The target was the probable fimbrial chaperone YadV from Escherichia coli.

Target sequence: DIVISGTRVIYKSDQKSVNVRLENKGNNPLLVQSWLDTGDDNAEPGSITVPFTATPPVSRIDAKRGQTIKLMYTASTSLPKDRESVFWFNVLEVPPKPDAEKVANQSLLQLAFRTRIKLFYRPDGLKGNPSEAPLALKWFWSGSEGKASLRVTNPTPYYVSFSSGDLEASGKRYPIDVKMIAPFSDEVMKVNGLNGKANSAKVHFYAINDFGGAIEGNARL

Starting binder sequence: DEEEFKEKLKEAFEELEEEYPGIDDEFDLKAYEKIMLYIYLNQRSIGSWLVKPGKKKYLIKSKEVF

Here is the predicted structure of the unmutated complex.
Amino acid sequence: DIVISGTRVIYKSDQKSVNVRLENKGNNPLLVQSWLDTGDDNAEPGSITVPFTATPPVSRIDAKRGQTIKLMYTASTSLPKDRESVFWFNVLEVPPKPDAEKVANQSLLQLAFRTRIKLFYRPDGLKGNPSEAPLALKWFWSGSEGKASLRVTNPTPYYVSFSSGDLEASGKRYPIDVKMIAPFSDEVMKVNGLNGKANSAKVHFYAINDFGGAIEGNARL
Amino acid sequence: DEEEFKEKLKEAFEELEEEYPGIDDEFDLKAYEKIMLYIYLNQRSIGSWLVKPGKKKYLIKSKEVF
Repeated sequence: DIVISGTRVIYKSDQKSVNVRLENKGNNPLLVQSWLDTGDDNAEPGSITVPFTATPPVSRIDAKRGQTIKLMYTASTSLPKDRESVFWFNVLEVPPKPDAEKVANQSLLQLAFRTRIKLFYRPDGLKGNPSEAPLALKWFWSGSEGKASLRVTNPTPYYVSFSSGDLEASGKRYPIDVKMIAPFSDEVMKVNGLNGKANSAKVHFYAINDFGGAIEGNARL
Repeated sequence: DEEEFKEKLKEAFEELEEEYPGIDDEFDLKAYEKIMLYIYLNQRSIGSWLVKPGKKKYLIKSKEVF
């Protein structure tokens, strides 16, 4: 089982490369492939270009050993200098061939695991800092009759990711279907179990910092 | 494109075989190539898929961290 050293990668524009550590915590050697993608499920595969490389792209990682993956921005695509860009770092692990005795006595089903974590490309000189971005969000009521939703505006140059959120109204808490919010963008988030606007409502959320830790925040509607 | 992806993957396997002699006895590199090609062509990020690169079946489990 491969463990990645963190839950996201922060790639600052002044860095020539960033290292990501992979550790094989399992009892068997693994064949491991690393790559990046743009996260666009609707894009045609052949049209996707990523201005990063991951080295080595394929490696054998012995049981209880690790491998460092070097990520390098190639500048093959121009990225905005006034805001973060997001990409995803992928790791696919595949087990060795099964033992001949095992094959003879069992069905031939092998497990392969793919783990994706976010990579944020962060230009120099962005206003504010990423830890303050979740607290700068603006929360508004939105939505159609019978279904409560929130429109959330991110006025910062940073992506804001969430682990959870809820809305408290009239002594009850309603889960929010949180979404990552791009820089200078809005997102609409469903409030589960609530049929319309409520008076004196309070949003309570946990955003995610550069290190995978929590940033707690609140907002009144 | 697909052909460039296949070529780069084969080059990576050649380097891997040079660094780890006998790795093709330990791992089914042909199955691995087909799994990676499937992922490249389908671009699916979350969920489970069954891929059959020959007689063996692989259940690919993909997860995304927040």

All structures and effects on binding were a prediction model's estimates, and none was measured.

The first mutant changed binder leucine 16 to histidine, isoleucine 39 to tyrosine and isoleucine 60 to tyrosine. Leu16 had rested against target Val58 and Ser59, and Ile39 against target Trp35, Leu92 and Arg114, while Ile60 grazed target Ala112. Predicted affinity worsened greatly, so the starting sequence remained the working design. The mutant could not be placed reliably, possibly because polar rings fitted poorly where aliphatic side chains had met hydrophobic surface.

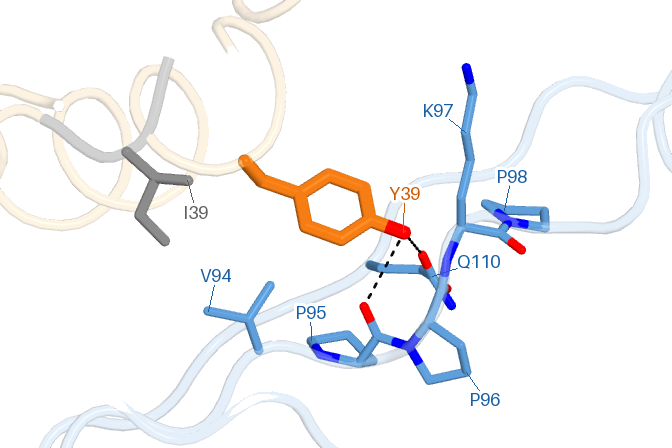
Isoleucine 39 to tyrosine (old side chain gray, new orange), with the old binder overlaid on the new pose and target Val94 to Pro98 and Gln110 in blue. In every panel, a dashed line is a polar contact in that particular model; the text goes by what most predictions agree on, which may be fewer bonds.

Binder aspartate 25, which brushed target Lys97, was changed to tryptophan, and isoleucine 39, beside target Trp35 and Leu92, to phenylalanine. Introducing the pair gave a steep decline in predicted binding. No dependable binding mode emerged. Both aromatic replacements of Ile39 had now fared badly, suggesting limited room there, although neither was tested alone.

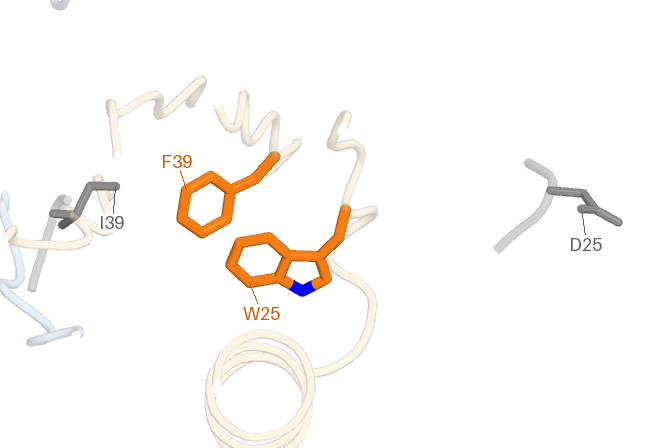
Isoleucine 39 to phenylalanine and aspartate 25 to tryptophan, with the old binder overlaid on the new pose.

The next mutant combined binder arginine 44 to asparagine with valine 65 to isoleucine. Arg44 had skimmed target Asp41, and Val65 had touched target Thr7 and Ile117 while bonding to the Arg116 backbone. Modelled engagement remained about steady, and neither substitution was kept. Asn44 hydrogen-bonded to target Arg116 and the Asp40 backbone, and Ile65 reached target Thr115, but these additions brought no evident benefit.

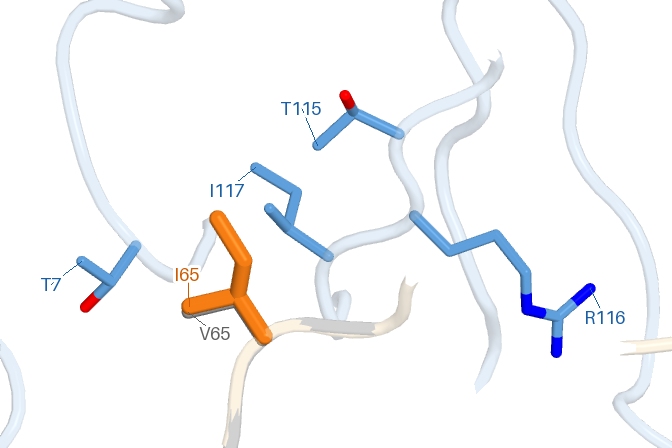
Valine 65 to isoleucine, with target Thr7, Thr115, Arg116 and Ile117.

Binder aspartate 25 was changed to lysine and isoleucine 60 to methionine; the originals had lightly touched target Lys97 and Ala112, respectively. With both installed, the design was predicted to be an inferior binder. Met60 lay against target Leu92, Ala112 and Arg114, but binder Tyr20 and Tyr32 lost hydrogen bonds to the target backbone. Those losses, or a positive charge near target Lys97, may have outweighed the added packing.

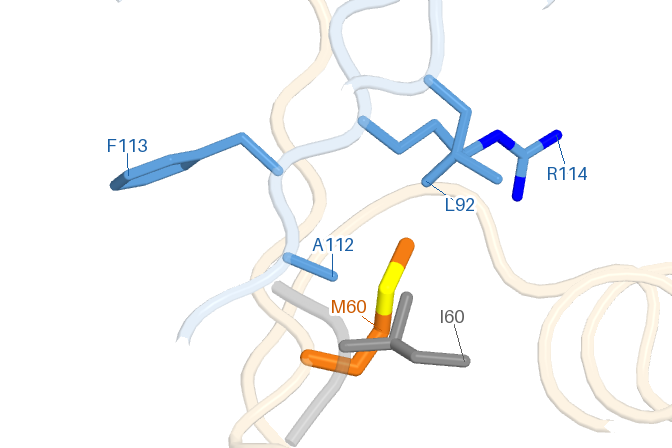
Isoleucine 60 to methionine, with target Leu92, Ala112, Phe113 and Arg114.

Another mutant changed binder aspartate 28 to glutamate, arginine 44 to tyrosine and lysine 63 to glutamate. Asp28 had contacted target Lys97, Arg44 had grazed target Asp41, and Lys63 had lain on target Thr115 between backbone bonds to Arg114 and Arg116. Computed affinity worsened sharply. The complex was too uncertain for its contacts to explain why.

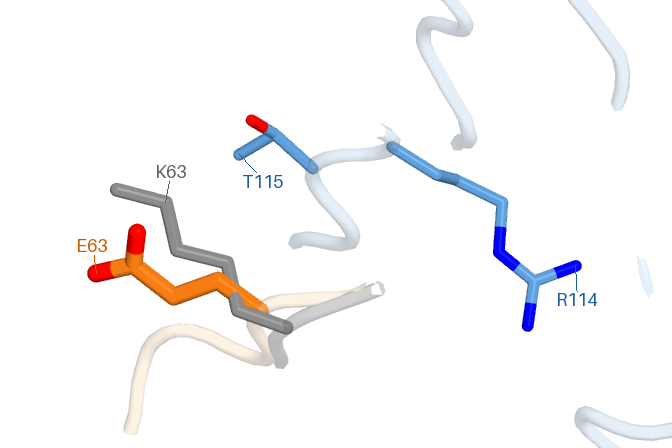
Lysine 63 to glutamate, with target Arg114 and Thr115.

Binder phenylalanine 27 was changed to threonine and leucine 59 to asparagine. Phe27 had nestled among target Pro29, Leu30, Leu31, Arg60, Pro95 and Pro96, and Leu59, on the strand paired with the target, against target Leu109 and Leu111. The substitutions produced a large decline in predicted binding. No reliable pose was found, plausibly because small polar side chains could not cover these largely hydrophobic patches.

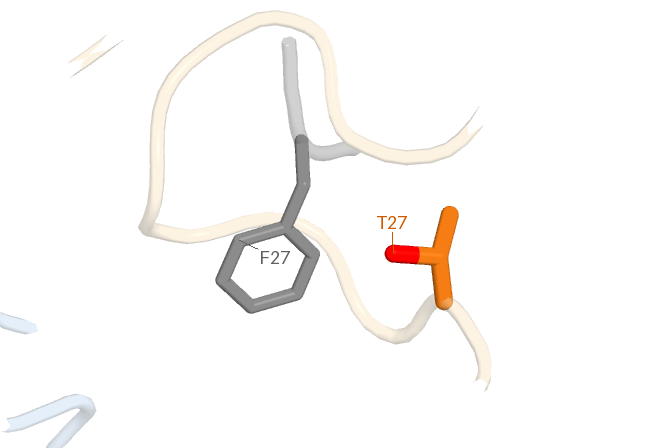
Phenylalanine 27 to threonine, with the old binder overlaid on the new pose.

In the binder's loops, aspartate 25 was changed to glutamate and lysine 56 to valine. Both had made marginal contact with target Lys97, and Lys56 also with target Pro98. This mutant's predicted engagement intensified, and it became the working design. Glu25 stayed peripheral, whereas Val56 settled against target Pro98 and Gln110. Exchanging a positive charge near target Lys97 for nonpolar packing was a plausible explanation, though the substitutions were not separated.

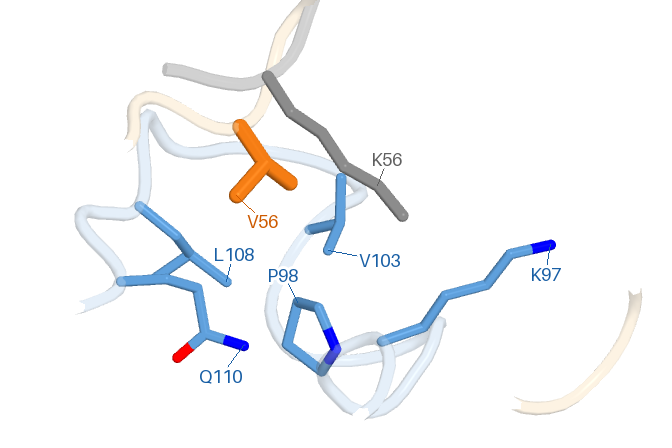
Lysine 56 to valine, with target Lys97, Pro98, Val103, Leu108 and Gln110.

Binder tyrosine 20, which lay against target Arg60 and bonded to its backbone, was changed to glutamate, and arginine 44, now against target Asp41, to asparagine. With these installed, the design was modelled as a roughly equivalent binder and was set aside. Glu20 scarcely reached target Arg60, while Asn44 hydrogen-bonded to target Gly39, Asp41 and Arg116. Losses and gains may have cancelled, or both may have mattered little.

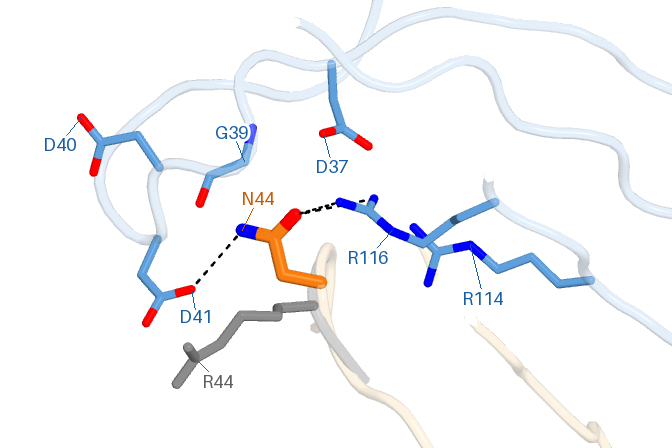
Arginine 44 to asparagine, with target Gly39, Asp40, Asp41 and Arg116.

The next mutant changed binder isoleucine 23 to tryptophan, glutamine 43 to asparagine and glutamate 64 to valine. Ile23 had touched target Arg60, and Gln43 target Ile48 and Arg114; Glu64 had hydrogen-bonded to target Trp88 and formed a salt bridge with target Arg116. Expected affinity worsened greatly. Trp23 reached target Leu31 and Asn43 bonded to the target Asp40 backbone, but Val64 merely touched target Arg116, and binder Tyr20 left target Arg60. The lost polar interactions probably contributed.

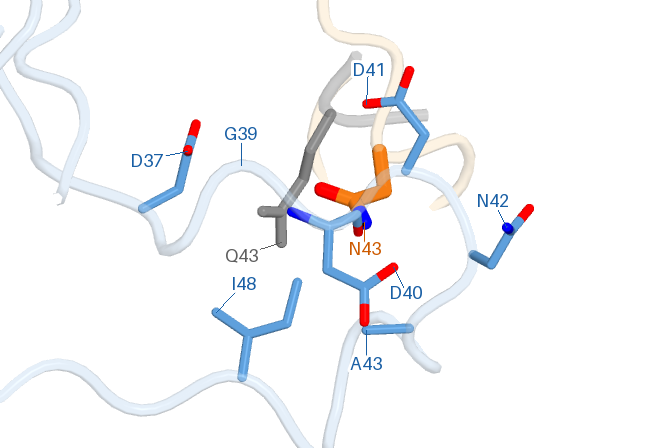
Glutamine 43 to asparagine, with target Asp37, Gly39 to Ala43, and Ile48.

Binder arginine 44 was changed to serine, lysine 57 to leucine and serine 62 to threonine. Arg44 had contacted target Asp41, Lys57 had paired with the backbone of target Leu108 and Gln110, and Ser62 had adjoined target Arg114. Introducing all three gave a probable decline in predicted binding, and they were dropped. Ser44 bonded to target Asp40 and Asp41, Leu57 reached target Leu109, and Thr62 retained its predecessor's contact. However, binder Lys63 and Glu64 lost packing against target Thr115 and Trp88, respectively, perhaps reflecting a shifted strand.

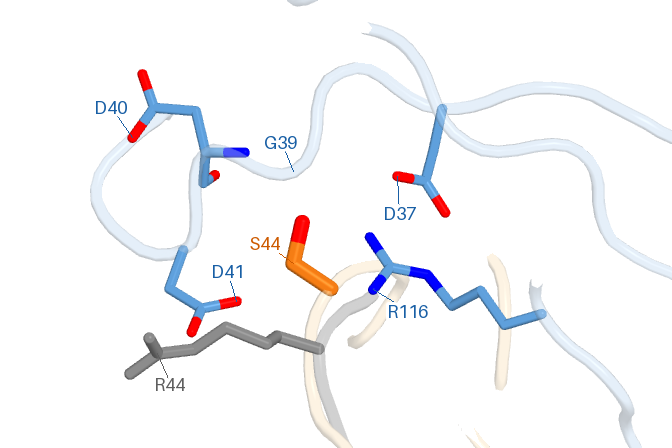
Arginine 44 to serine, with target Asp37, Gly39, Asp40, Asp41 and Arg116.

Binder aspartate 24, whose backbone bonded to target Lys97, was changed to tryptophan, and glutamate 64, the partner of target Trp88 and Arg116, to tyrosine. The mutant's computed engagement held about steady, leaving the working design unchanged. Trp24 kept the backbone bond and touched target Leu31. Tyr64 lost target Trp88 but hydrogen-bonded to target Arg116, as valine could not, suggesting that the salt bridge was replaceable in this combination.

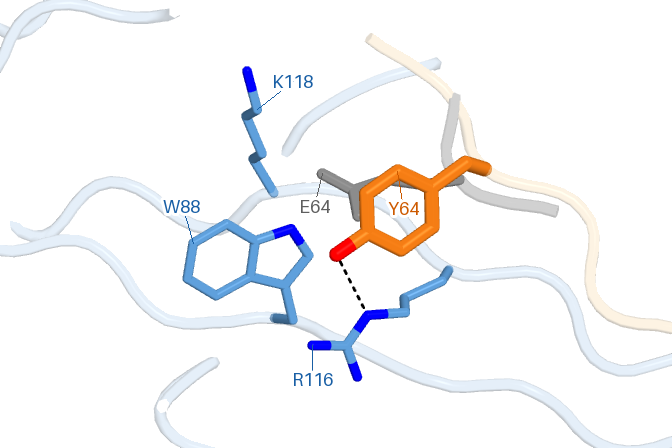
Glutamate 64 to tyrosine, with target Trp88, Arg116 and Lys118.

Binder arginine 44 to asparagine was then paired with lysine 61 to isoleucine. Arg44 had adjoined target Asp41, and Lys61 had lain on target Phe113 between backbone bonds to Ala112 and Arg114. With both in place, the prediction was for an essentially equivalent binder, which was not adopted. Asn44 again bonded to target Asp41 and Arg116. Ile61 reproduced the lysine's contacts, implying that they did not require a charge.

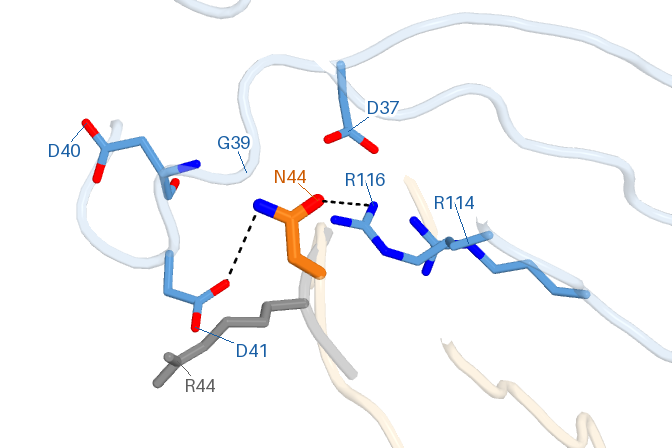
Arginine 44 to asparagine, with target Asp37, Gly39 to Asp41, Arg114 and Arg116.

Binder glutamate 25, at the edge of target Lys97, was changed to glutamine, and serine 62, against target Arg114, to glutamate. Predicted affinity worsened. Gln25 remained peripheral, and Glu62 only grazed target Arg114 and Arg116 despite its complementary charge. Binder Lys63 lost its backbone bond to target Arg116, and binder Glu64 its bond to target Trp88. As with threonine, a larger residue at position 62 may have disturbed the strand.

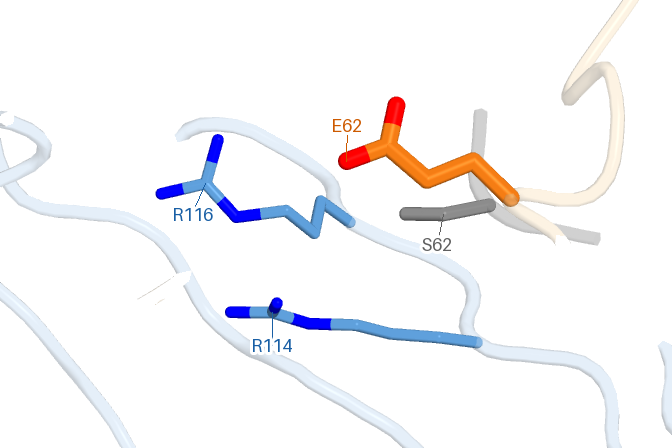
Serine 62 to glutamate, with target Arg114 and Arg116.

Another mutant changed binder tyrosine 20 to asparagine, lysine 61 to isoleucine and valine 65 to isoleucine. Tyr20 had contacted target Arg60, Lys61 target Phe113, and Val65 target Thr7 and Ile117. Together the substitutions gave a slight improvement in modelled binding, and all entered the working design. Asn20 touched target Arg60 without the former hydrogen bond, Ile61 preserved its contacts, Ile65 added target Thr115, and binder Ser45 bonded to target Asp41. A more hydrophobic strand may have helped, although each isoleucine had earlier appeared in a neutral mutant.

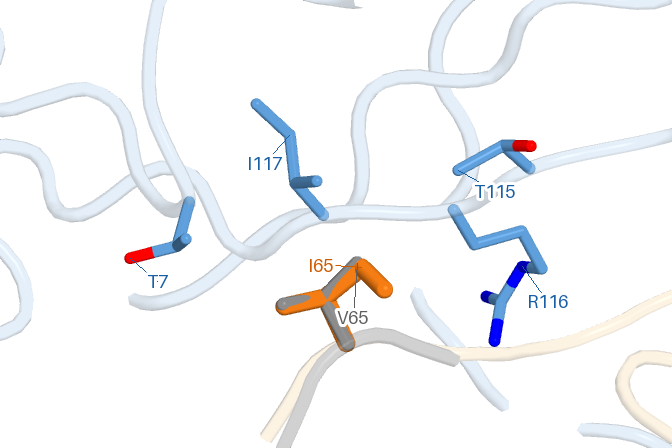
Valine 65 to isoleucine, beside target Thr7, Thr115, Arg116 and Ile117.

In the binder's helices, glutamate 17 was changed to alanine and tyrosine 32 to valine. Glu17 had made no consistent target contact, whereas Tyr32 had touched target Leu31, Gln33 and Val94 and hydrogen-bonded to Gln33. Predicted engagement strengthened, making this the working design. Val32 kept all three neighbours without the hydrogen bonds, Ala17 stayed off the interface, and binder Leu41 reached target Pro45. Valine may have fitted the patch more easily, or alanine may have stabilized its helix; the contacts did not settle which.

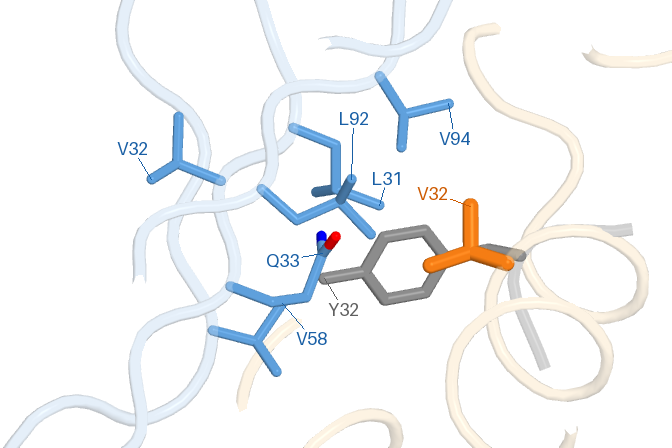
Tyrosine 32 to valine, with target Leu31, Gln33, Val58, Leu92 and Val94.

Binder glutamine 43 was changed to arginine and serine 45 to lysine. Gln43 had touched target Asp41, while Ser45 had hydrogen-bonded to it and adjoined target Arg116. With the pair installed, the design was expected to be a comparable binder and was not retained. Arg43 formed a salt bridge with target Glu44, but Lys45 lacked the serine's bonds and approached the like-charged target Arg114, possibly offsetting that gain.

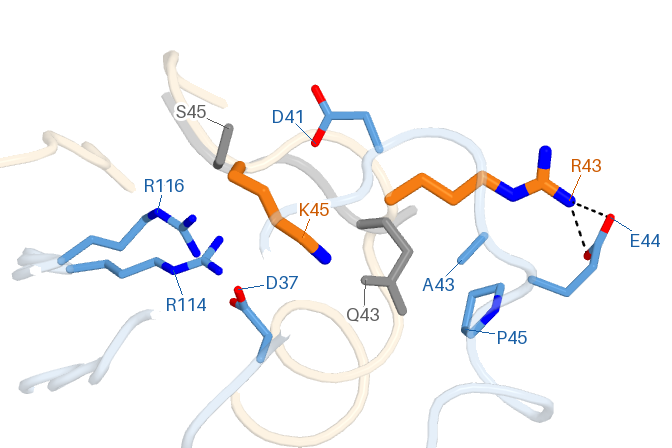
Glutamine 43 to arginine and serine 45 to lysine, with target Asp41, Glu44, Pro45, Arg114 and Arg116.

The best design overall carried Ala17, Asn20, Glu25, Val32, Val56, Ile61 and Ile65. It was predicted to bind far better than the starting design, through a confidently modelled interface.

Final binder sequence: DEEEFKEKLKEAFEELAEENPGIDEEFDLKAVEKIMLYIYLNQRSIGSWLVKPGKVKYLIISKEIF

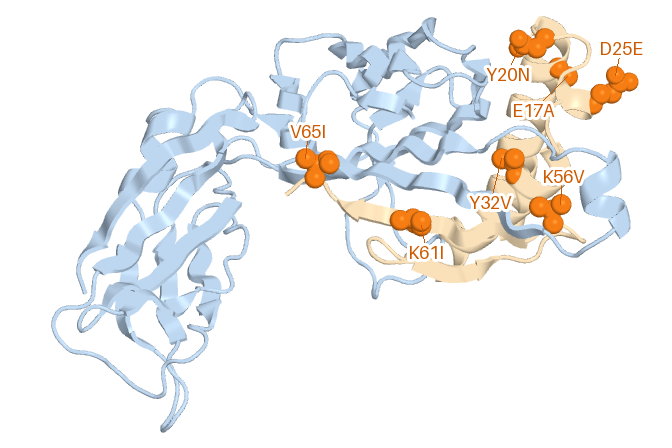
The final complex, with the target pale blue, the binder pale orange and side chains differing from the start as orange spheres.

Overall, the predictions favored a binder whose residues 57 to 65 paired backbone to backbone with target Leu108 to Arg116. Hydrophobic side chains suited this region: binder Val56 against target Pro98, Leu59 against target Leu111, Ile61 against target Phe113, and Ile65 against target Thr7 and Ile117. The better designs also kept a small serine at binder position 62 and, at 64, a side chain able to hydrogen-bond to target Arg116. Elsewhere they held binder Phe27 in the target's proline- and leucine-rich patch, binder Glu26 in a salt bridge with target Arg60, and aliphatic residues at binder positions 16, 32 and 39 against target Val58, Val94 and Trp35, respectively.

Because substitutions were always combined, the features to avoid remained inferences: aromatic rings at binder position 39, polar replacements at 16, 27 and 59, larger residues at 62, tyrosine or methionine at 60, and valine at 64. Extra polar contacts from binder loop residues 43 and 44 brought no clear gain in predicted binding.